# Nanobody variants against Thermotoga maritima glucokinase

The target is glucokinase (glk) from Thermotoga maritima: MPKLKLIGVDLGGTTFSVGLVSEDGKILKKVTRDTLVENGKEDVIRRIAETILEVSDGEEAPYVGIGSPGSIDRENGIVRFSPNFPDWHNVPLTDELAKRTGKKVFLENDANAFVLGEKWFGAGRGHDHIVALTLGTGIGGGVVTHGYLLTGRDGIGAELGHVVVEPNGPMCNCGTRGCLEAVASATAIRRFLREGYKKYHSSLVYKLAGSPEKADAKHLFDAARQGDRFALMIRDRVVDALARAVAGYIHIFNPEIVIIGGGISRAGEILFGPLREKVVDYIMPSFVGTYEVVASPLVEDAGILGAASIIKERIGG

The starting nanobody, numbered sequentially along its chain, is: EVQLVESGGGLVQPGGSLRLSCAASGWSFRYYDMQWVRQAPGKGLEWVSEINMNSGYTEYPDSVKGRFTISRDNAKNTLYLQMNSLRPEDTAVYYCAREEYDQETGEYTFDVRGQGTLVTVSS

The two are predicted to dock like this:
Amino acid sequence: MPKLKLIGVDLGGTTFSVGLVSEDGKILKKVTRDTLVENGKEDVIRRIAETILEVSDGEEAPYVGIGSPGSIDRENGIVRFSPNFPDWHNVPLTDELAKRTGKKVFLENDANAFVLGEKWFGAGRGHDHIVALTLGTGIGGGVVTHGYLLTGRDGIGAELGHVVVEPNGPMCNCGTRGCLEAVASATAIRRFLREGYKKYHSSLVYKLAGSPEKADAKHLFDAARQGDRFALMIRDRVVDALARAVAGYIHIFNPEIVIIGGGISRAGEILFGPLREKVVDYIMPSFVGTYEVVASPLVEDAGILGAASIIKERIGG
Amino acid sequence: EVQLVESGGGLVQPGGSLRLSCAASGWSFRYYDMQWVRQAPGKGLEWVSEINMNSGYTEYPDSVKGRFTISRDNAKNTLYLQMNSLRPEDTAVYYCAREEYDQETGEYTFDVRGQGTLVTVSS
């Protein structure tokens, strides 16, 4: 097969990024733009198309993969709706971009693109049974089973961030209580730190942050490494929530590997050490030693690489 | 569902002691600050004590400070109130409550869920 370059589009509510990616996952060129959702969908689509053409100028790159937030119809390339784009209703995104670029465009949900990026370019390489989580503002998840992306009956499966880990716990934006996202996301951590300030204002977390408004996951984990009692209490809550969820995924999917990305995963062993230990507390003995729990190696490029991997999944399959 | 079951009340003479218990179920008890509140006959609810998740912070109103001690056992999902040097004015139904935080107002709130336990202090 000829060596083709891949175009990955990481579409977000605030910014979008377009990358030219080699077949082995090297980013050769990257351009980031403000999404400017307020200017309307036609402007957003036009600017994405222009950026695709800019990034691929002079290159043989006939395919585009797009990771988008929200509910999608992947067969028809339609964004049904997204909280990030309130005016988008059944937008034929792939057709609109194909008209403007002359390229074949594939669409996937951003969390599913993340697990595909791990499958093709990351820690999931060589594995047919993968669970992936991205721990950011929210918690996204994706599953590969028998080498194929799990999508469910209506294409909306693998909402891993919405398993309930704390019955009657914190309210989740999805309208329920105690979801993994409501306990272990960056947003959840900021909320716990704001709530705690009045009673725990002497915690190192607040000294490192300079104020409760600026306190975030980085400050939490830095303080926890130094033995701060309040930071360790919140870290333990996050670890317990993740361990309960991961144990469930292990039982349901029997994965070879569980990959955790997003900003919180940069915490390193202050998070992953206790997490690996705690998962063992929640699994059947027959699952001990059957899986690994690892941080994503894709780091800041995970969005573009995930989007590019859609091409490999659709064409390779 | 969130469940709180208070126990340990009874009749005691002035100067006596009682230990109240609150059994919690239906949520992750160890991650929540907890309170004791009481209701004397014909009166409203009065805050009695507060304890944070790891027992590193406790607080009491002047009316009970030095006589009452709040504690918790997170392994048993149980909250306690040790009441010493009891006075007739301590007569009330005692309730435990999970503390809530309202992000919009920035205020801590609570909700009484159990039947409470009656403490009667009289000679």

All structures and binding outcomes here are computational predictions, and none has been measured.

## CDR1 and the target's Glu166 to Asn168 loop

Trial 1 changes the binder's Trp27 to Asn in CDR1 and Met53 to Val in CDR2. Trp27 only grazes the target's Pro167 and Asn168, while Met53 rests against target Met233. The variant is a far poorer predicted binder than the starting design, which remains the template, meaning the best design so far. No reliable binding pose emerges. Lost hydrophobic bulk may be responsible, at either position or both.

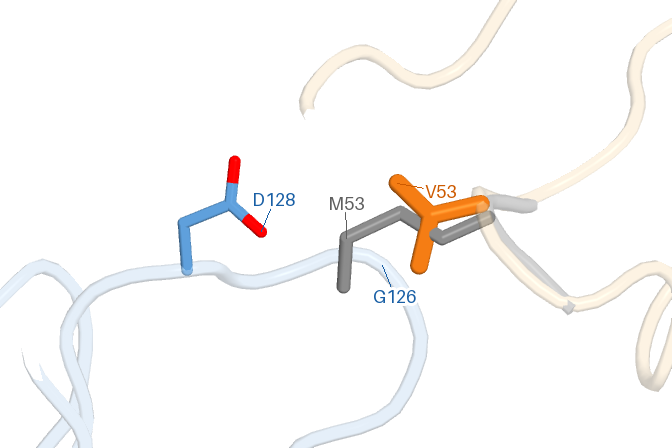
Met53 to Val, with the template overlaid on the variant's pose, showing the old side chain in gray, the new one in orange and target Gly126 and Asp128 in blue. Here and below, any dashes link polar atoms that lie close in one sampled model; some don't hold up in repeat predictions, and the text doesn't count them.

Trial 2 pairs Trp27 to Tyr with Tyr31 to Arg. In the template, binder Tyr31 lies against the target's Glu166 and Arg237. The predicted effect is strongly negative, and the nanobody cannot be placed with confidence. Arg31 might be repelled by Arg237, but its effect cannot be separated from that of Tyr27.

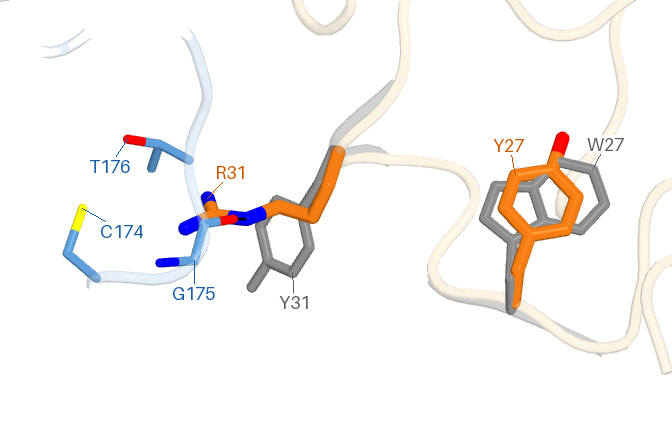
Tyr31 to Arg and Trp27 to Tyr, overlaid in the variant's pose, with target Cys174, Gly175 and Thr176.

Trial 3 combines Trp27 to Lys with Tyr108 to Asp in CDR3. Tyr108 hydrogen bonds to the backbone of target Glu195 and leans on Lys198 and Lys199. This too is a much poorer predicted binder, with no dependable pose. Aspartate might seem suited to nearby lysines, but it probably cannot replace the ring's reach and packing, and Lys27 may do harm of its own.

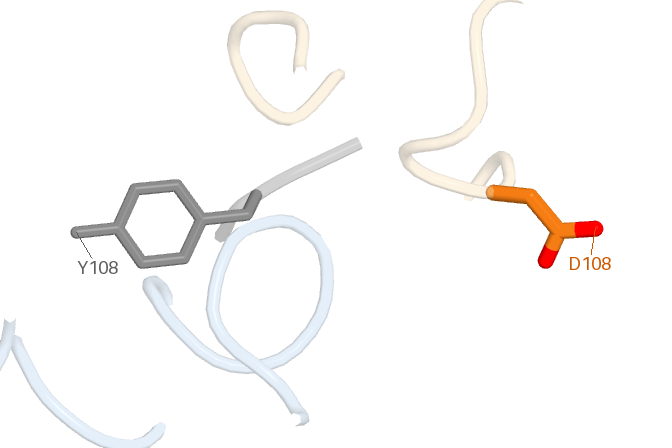
Tyr108 to Asp, with the template overlaid on the variant's pose.

Trial 4 makes the mutations Trp27 to Phe and Ser28 to Ile, where the serine contacts target Glu166. The predicted effect is positive, and this variant becomes the template. Phe27 still only brushes the loop, while Ile28 covers Pro167 as well as Glu166. Elsewhere, binder Asp33 and Tyr57 gain packing against target Lys199, and Met53 against Tyr200, while binder Gln103 loses its hydrogen bond to Glu195 and Tyr108 its contact with Lys199. A branched hydrophobic side chain against proline is a plausible benefit, though the two mutations share the credit.

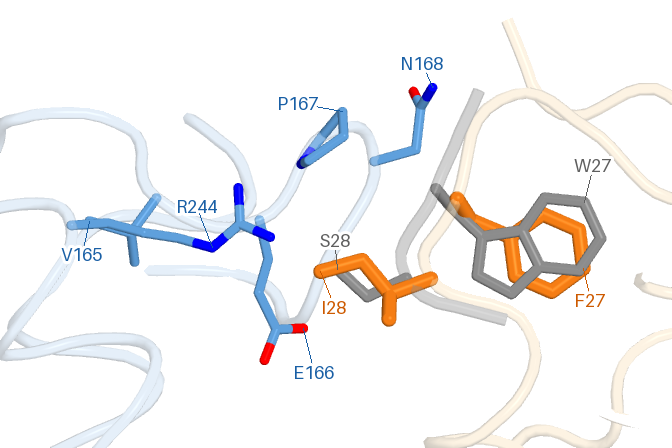
Ser28 to Ile and Trp27 to Phe, with target Val165, Glu166, Pro167, Asn168 and Arg244.

Trial 5 changes the same loop-facing pair, Phe27 to Met and Ile28 to Ser. The result is a far poorer predicted binder that has no trustworthy pose. It differs from the starting design only at position 27, which suggests that this residue matters despite its slight contact with the target. A nonpolar aromatic ring there may help hold CDR1 in shape.

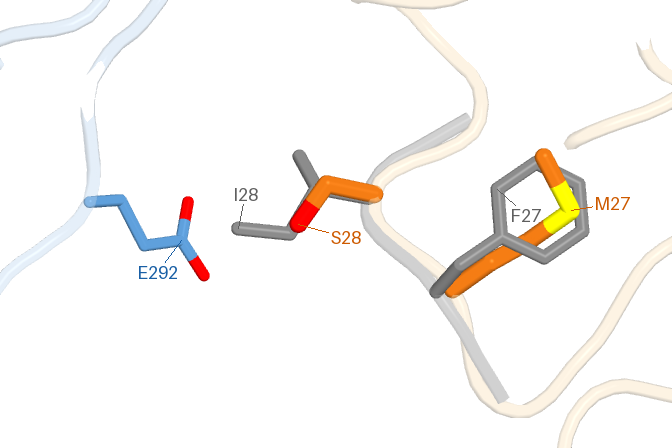
Ile28 to Ser and Phe27 to Met, overlaid in the variant's pose, with target Glu292.

## Lys199 and the arginines of the target's helices

Trial 6 mutates binder Asp33 to Ser. The aspartate sits against target Lys199 and forms a salt bridge with it. The predicted effect is large and negative, leaving no well-defined complex. Binder Glu50 and Glu99 also pair with this lysine in the template, but they apparently cannot make up for the missing carboxylate.

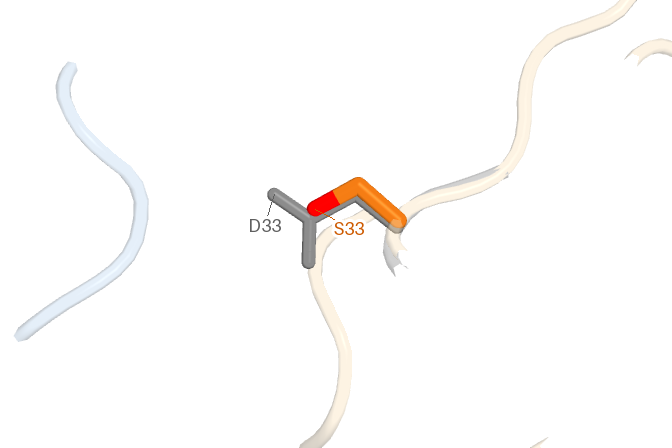
Asp33 to Ser, with the template overlaid on the variant's pose.

Trial 7 introduces Asn54 to Asp in CDR2 and Gln103 to Glu in CDR3. The old amides touch target Met233 and Arg191, respectively. This variant is a better predicted binder, and both mutations pass into the template. Each acid keeps the earlier packing and adds a salt bridge, Asp54 to target Arg229 and Glu103 to Arg191. Adding complementary charge with little change in shape probably explains the gain, even though Glu103 lies near the target's Glu195. How much each mutation contributes is unknown.

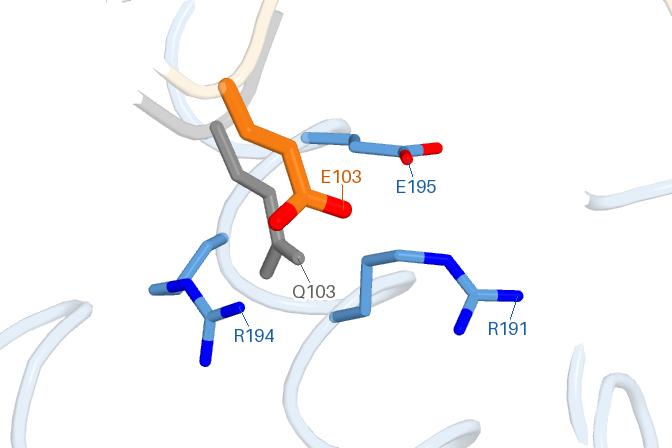
Gln103 to Glu, with target Arg191, Arg194 and Glu195.

Trial 8 changes Asp33 to Lys, reversing the charge that faces target Lys199. A much poorer predicted binder results, and its placement on the target is uncertain. The likely cause is that attraction to Lys199 has become repulsion, although the serine variant suggests that losing the acid is already enough.

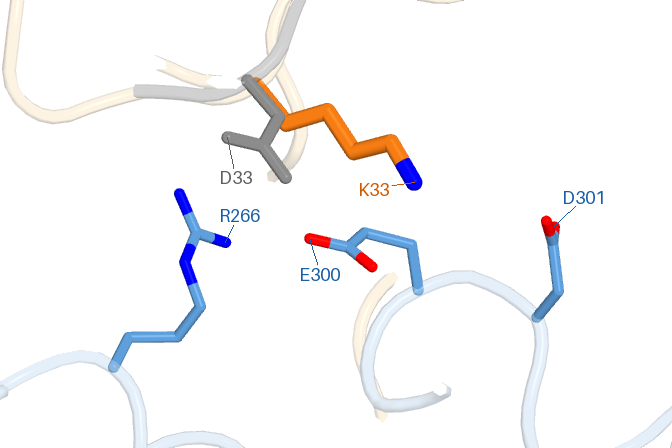
Asp33 to Lys, overlaid in the variant's pose, with target Arg266, Glu300 and Asp301.

## The helical surface from Lys199 to Asp240

Trial 9 tests Tyr31 to Met. In the current template, the tyrosine packs against target Glu166 and Arg237 and hydrogen bonds to Asp240. The predicted effect is about neutral, so the template keeps Tyr31. Met31 lies against Arg237 and Asp240. Among other shifts, binder Tyr32 gains a hydrogen bond to Glu166, while binder Asn52 and Glu103 lose packing against Tyr200 and Arg191. Gains and losses may cancel, and the Tyr31 hydroxyl appears dispensable.

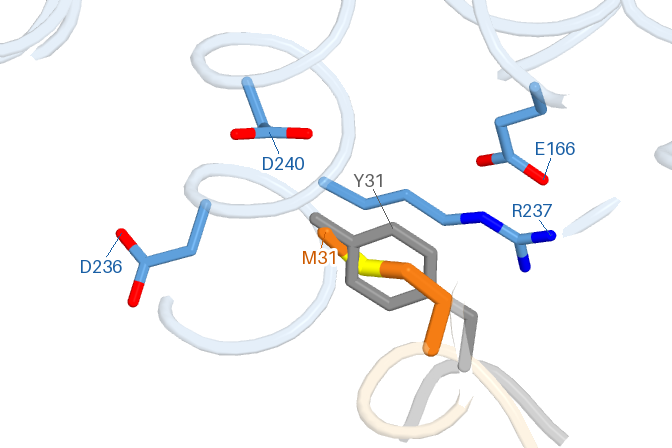
Tyr31 to Met, with target Glu166, Asp236, Arg237 and Asp240.

Trial 10 alters CDR3 with Glu99 to Arg and Glu103 to Gln. These glutamates form salt bridges to target Lys199 and Arg191, respectively. The predicted effect is strongly negative, and no convincing pose is found. Earlier templates tolerate Gln103, so a positive charge beside Lys199 is the likelier cause, though Arg99 is not tested alone.

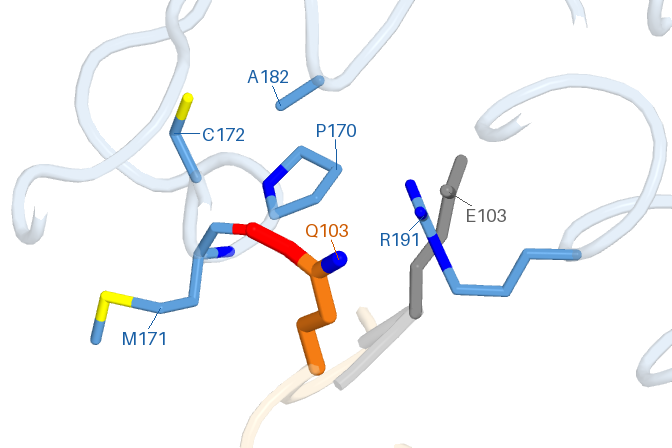
Glu103 to Gln, overlaid in the variant's pose, with target Pro170, Met171, Cys172, Ala182 and Arg191.

Trial 11 changes Tyr31 to Trp, again replacing the ring that meets target Glu166, Arg237 and Asp240. The variant is a better predicted binder and takes over as the template. Trp31 spreads across Asp236, Arg237 and Asp240, and the neighbouring binder Tyr32 now hydrogen bonds to Glu166 and Arg237. Here the gain belongs to a single mutation. The broad indole probably covers this helix more fully than tyrosine or methionine does, and it may also help position Tyr32.

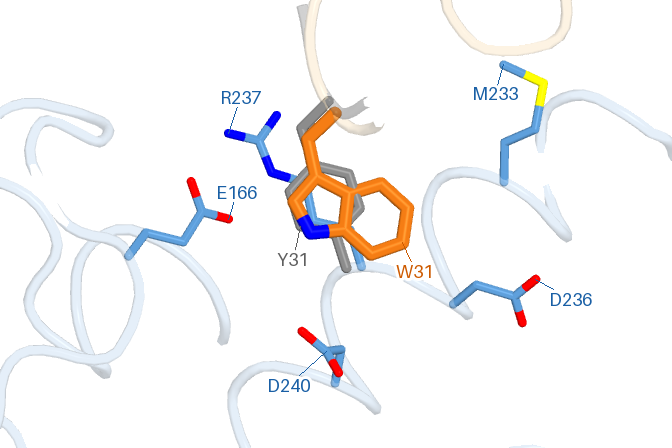
Tyr31 to Trp, with target Glu166, Met233, Asp236, Arg237 and Asp240.

Trial 12 mutates Asp33 to Trp, replacing a salt-bridge partner of target Lys199. The predicted effect is sharply negative, with no reliable pose to inspect. Small polar, positive and bulky aromatic replacements now share the same outcome, so loss of the negative charge is the simplest explanation.

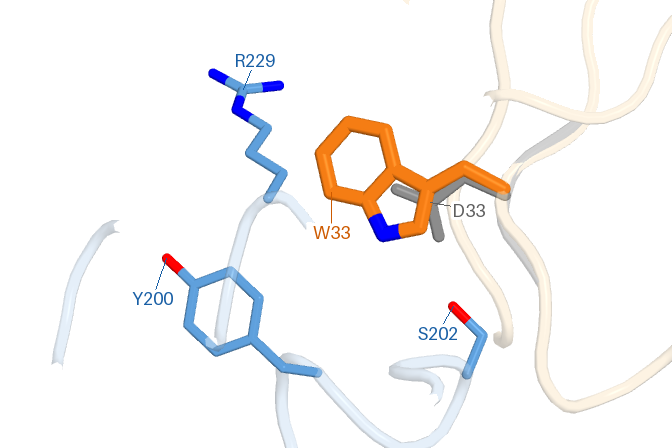
Asp33 to Trp, overlaid in the variant's pose, with target Tyr200, Ser202 and Arg229.

## Around the target's Tyr200, Glu195 and Arg229

Trial 13 combines Ile28 to Ala with Asn52 to Trp. Ile28 rests on target Glu166 and Pro167, and Asn52 hydrogen bonds to target Tyr200. This is a poorer predicted binder than the template. Ala28 no longer reaches Pro167, and Trp52 trades the hydrogen bond for packing against Lys199 and Tyr200. Target Asp240 also loses its salt bridge with binder Arg30 and its contact with Trp31. The added packing seems not to repay these losses, but neither mutation can be singled out.

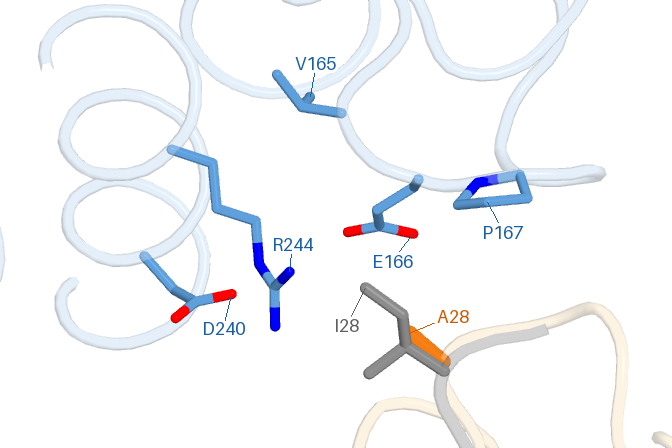
Ile28 to Ala, with target Val165, Glu166, Pro167, Asp240 and Arg244.

Trial 14 makes the mutations Tyr101 to Arg and Glu103 to Asn. Tyr101 lies against target Glu195, while Glu103 pairs with Arg191. The predicted effect is negative, and the template stands. Arg101 keeps contact with Glu195 and adds a hydrogen bond to its backbone, but Asn103 only skims Met171, Arg191 and Glu195. Losing the salt bridge and packing at Arg191 is a plausible cause, consistent with trial 7, although Arg101 may contribute.

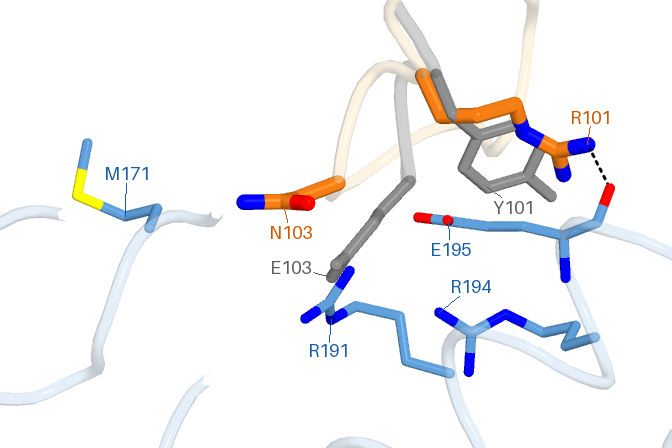
Glu103 to Asn and Tyr101 to Arg, with target Met171, Arg191, Arg194 and Glu195.

Trial 15 pairs Trp31 to Phe with Asp54 to Trp. Trp31 covers target Asp236, Arg237 and Asp240, while Asp54 bridges to Arg229 and touches Met233. The variant is a poorer predicted binder. Phe31 meets the same residues with a smaller ring. Trp54 contacts target Tyr200, Arg229, Phe230 and Met233 but cannot form the salt bridge. Binder Ile28 also slips off Pro167, and Asn52 loses its hydrogen bond to Tyr200. Reduced coverage at 31, lost charge at 54 or both may outweigh the new packing.

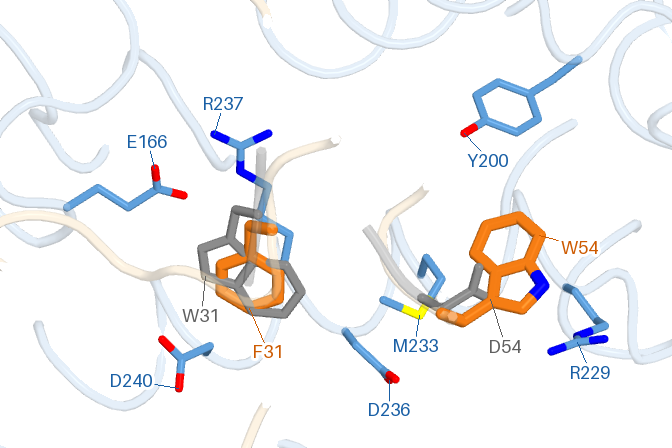
Trp31 to Phe and Asp54 to Trp, with target Tyr200, Arg229, Met233, Asp236, Arg237 and Asp240.

## The whole interface

The best design overall is the variant from trial 11, a far better predicted binder than the starting design, with a confidently modelled interface. It carries Trp27 to Phe, Ser28 to Ile, Tyr31 to Trp, Asn54 to Asp and Gln103 to Glu.

Its sequence is: EVQLVESGGGLVQPGGSLRLSCAASGFIFRWYDMQWVRQAPGKGLEWVSEINMDSGYTEYPDSVKGRFTISRDNAKNTLYLQMNSLRPEDTAVYYCAREEYDEETGEYTFDVRGQGTLVTVSS

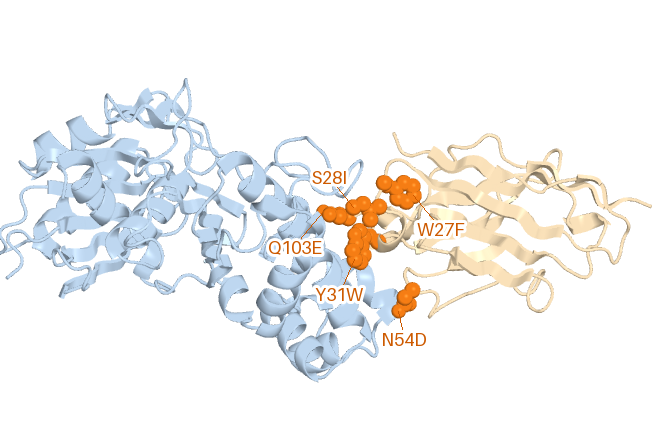
The whole final complex, with the target in pale blue, the binder in pale orange and the side chains that differ from the start as orange spheres.

The predictions favor a binder that offers acids to the basic residues on the target's helices. Asp33, Glu50 and Glu99 gather around target Lys199, with the clearest evidence for Asp33. Asp54 and Glu103, favored as a pair, meet target Arg229 and Arg191.

In CDR1, the predictions favor a broad aromatic side chain at 31, with tryptophan the best of those tried against the target's Asp236, Arg237 and Asp240. Beside the target's Glu166 to Asn168 loop, they favor a nonpolar ring at 27 together with isoleucine at 28. Binder Asn52, Met53, Tyr101 and Tyr108 supply further hydrogen bonds and packing and are reasonable to keep, though none is mutated alone.

The changes to avoid, on these predictions, are removing the acid at 33, placing positive charge near target Lys199, and exchanging a salt bridge or hydrogen bond in CDR2 for bulk. A side chain that touches more of this target does not necessarily make a better predicted binder.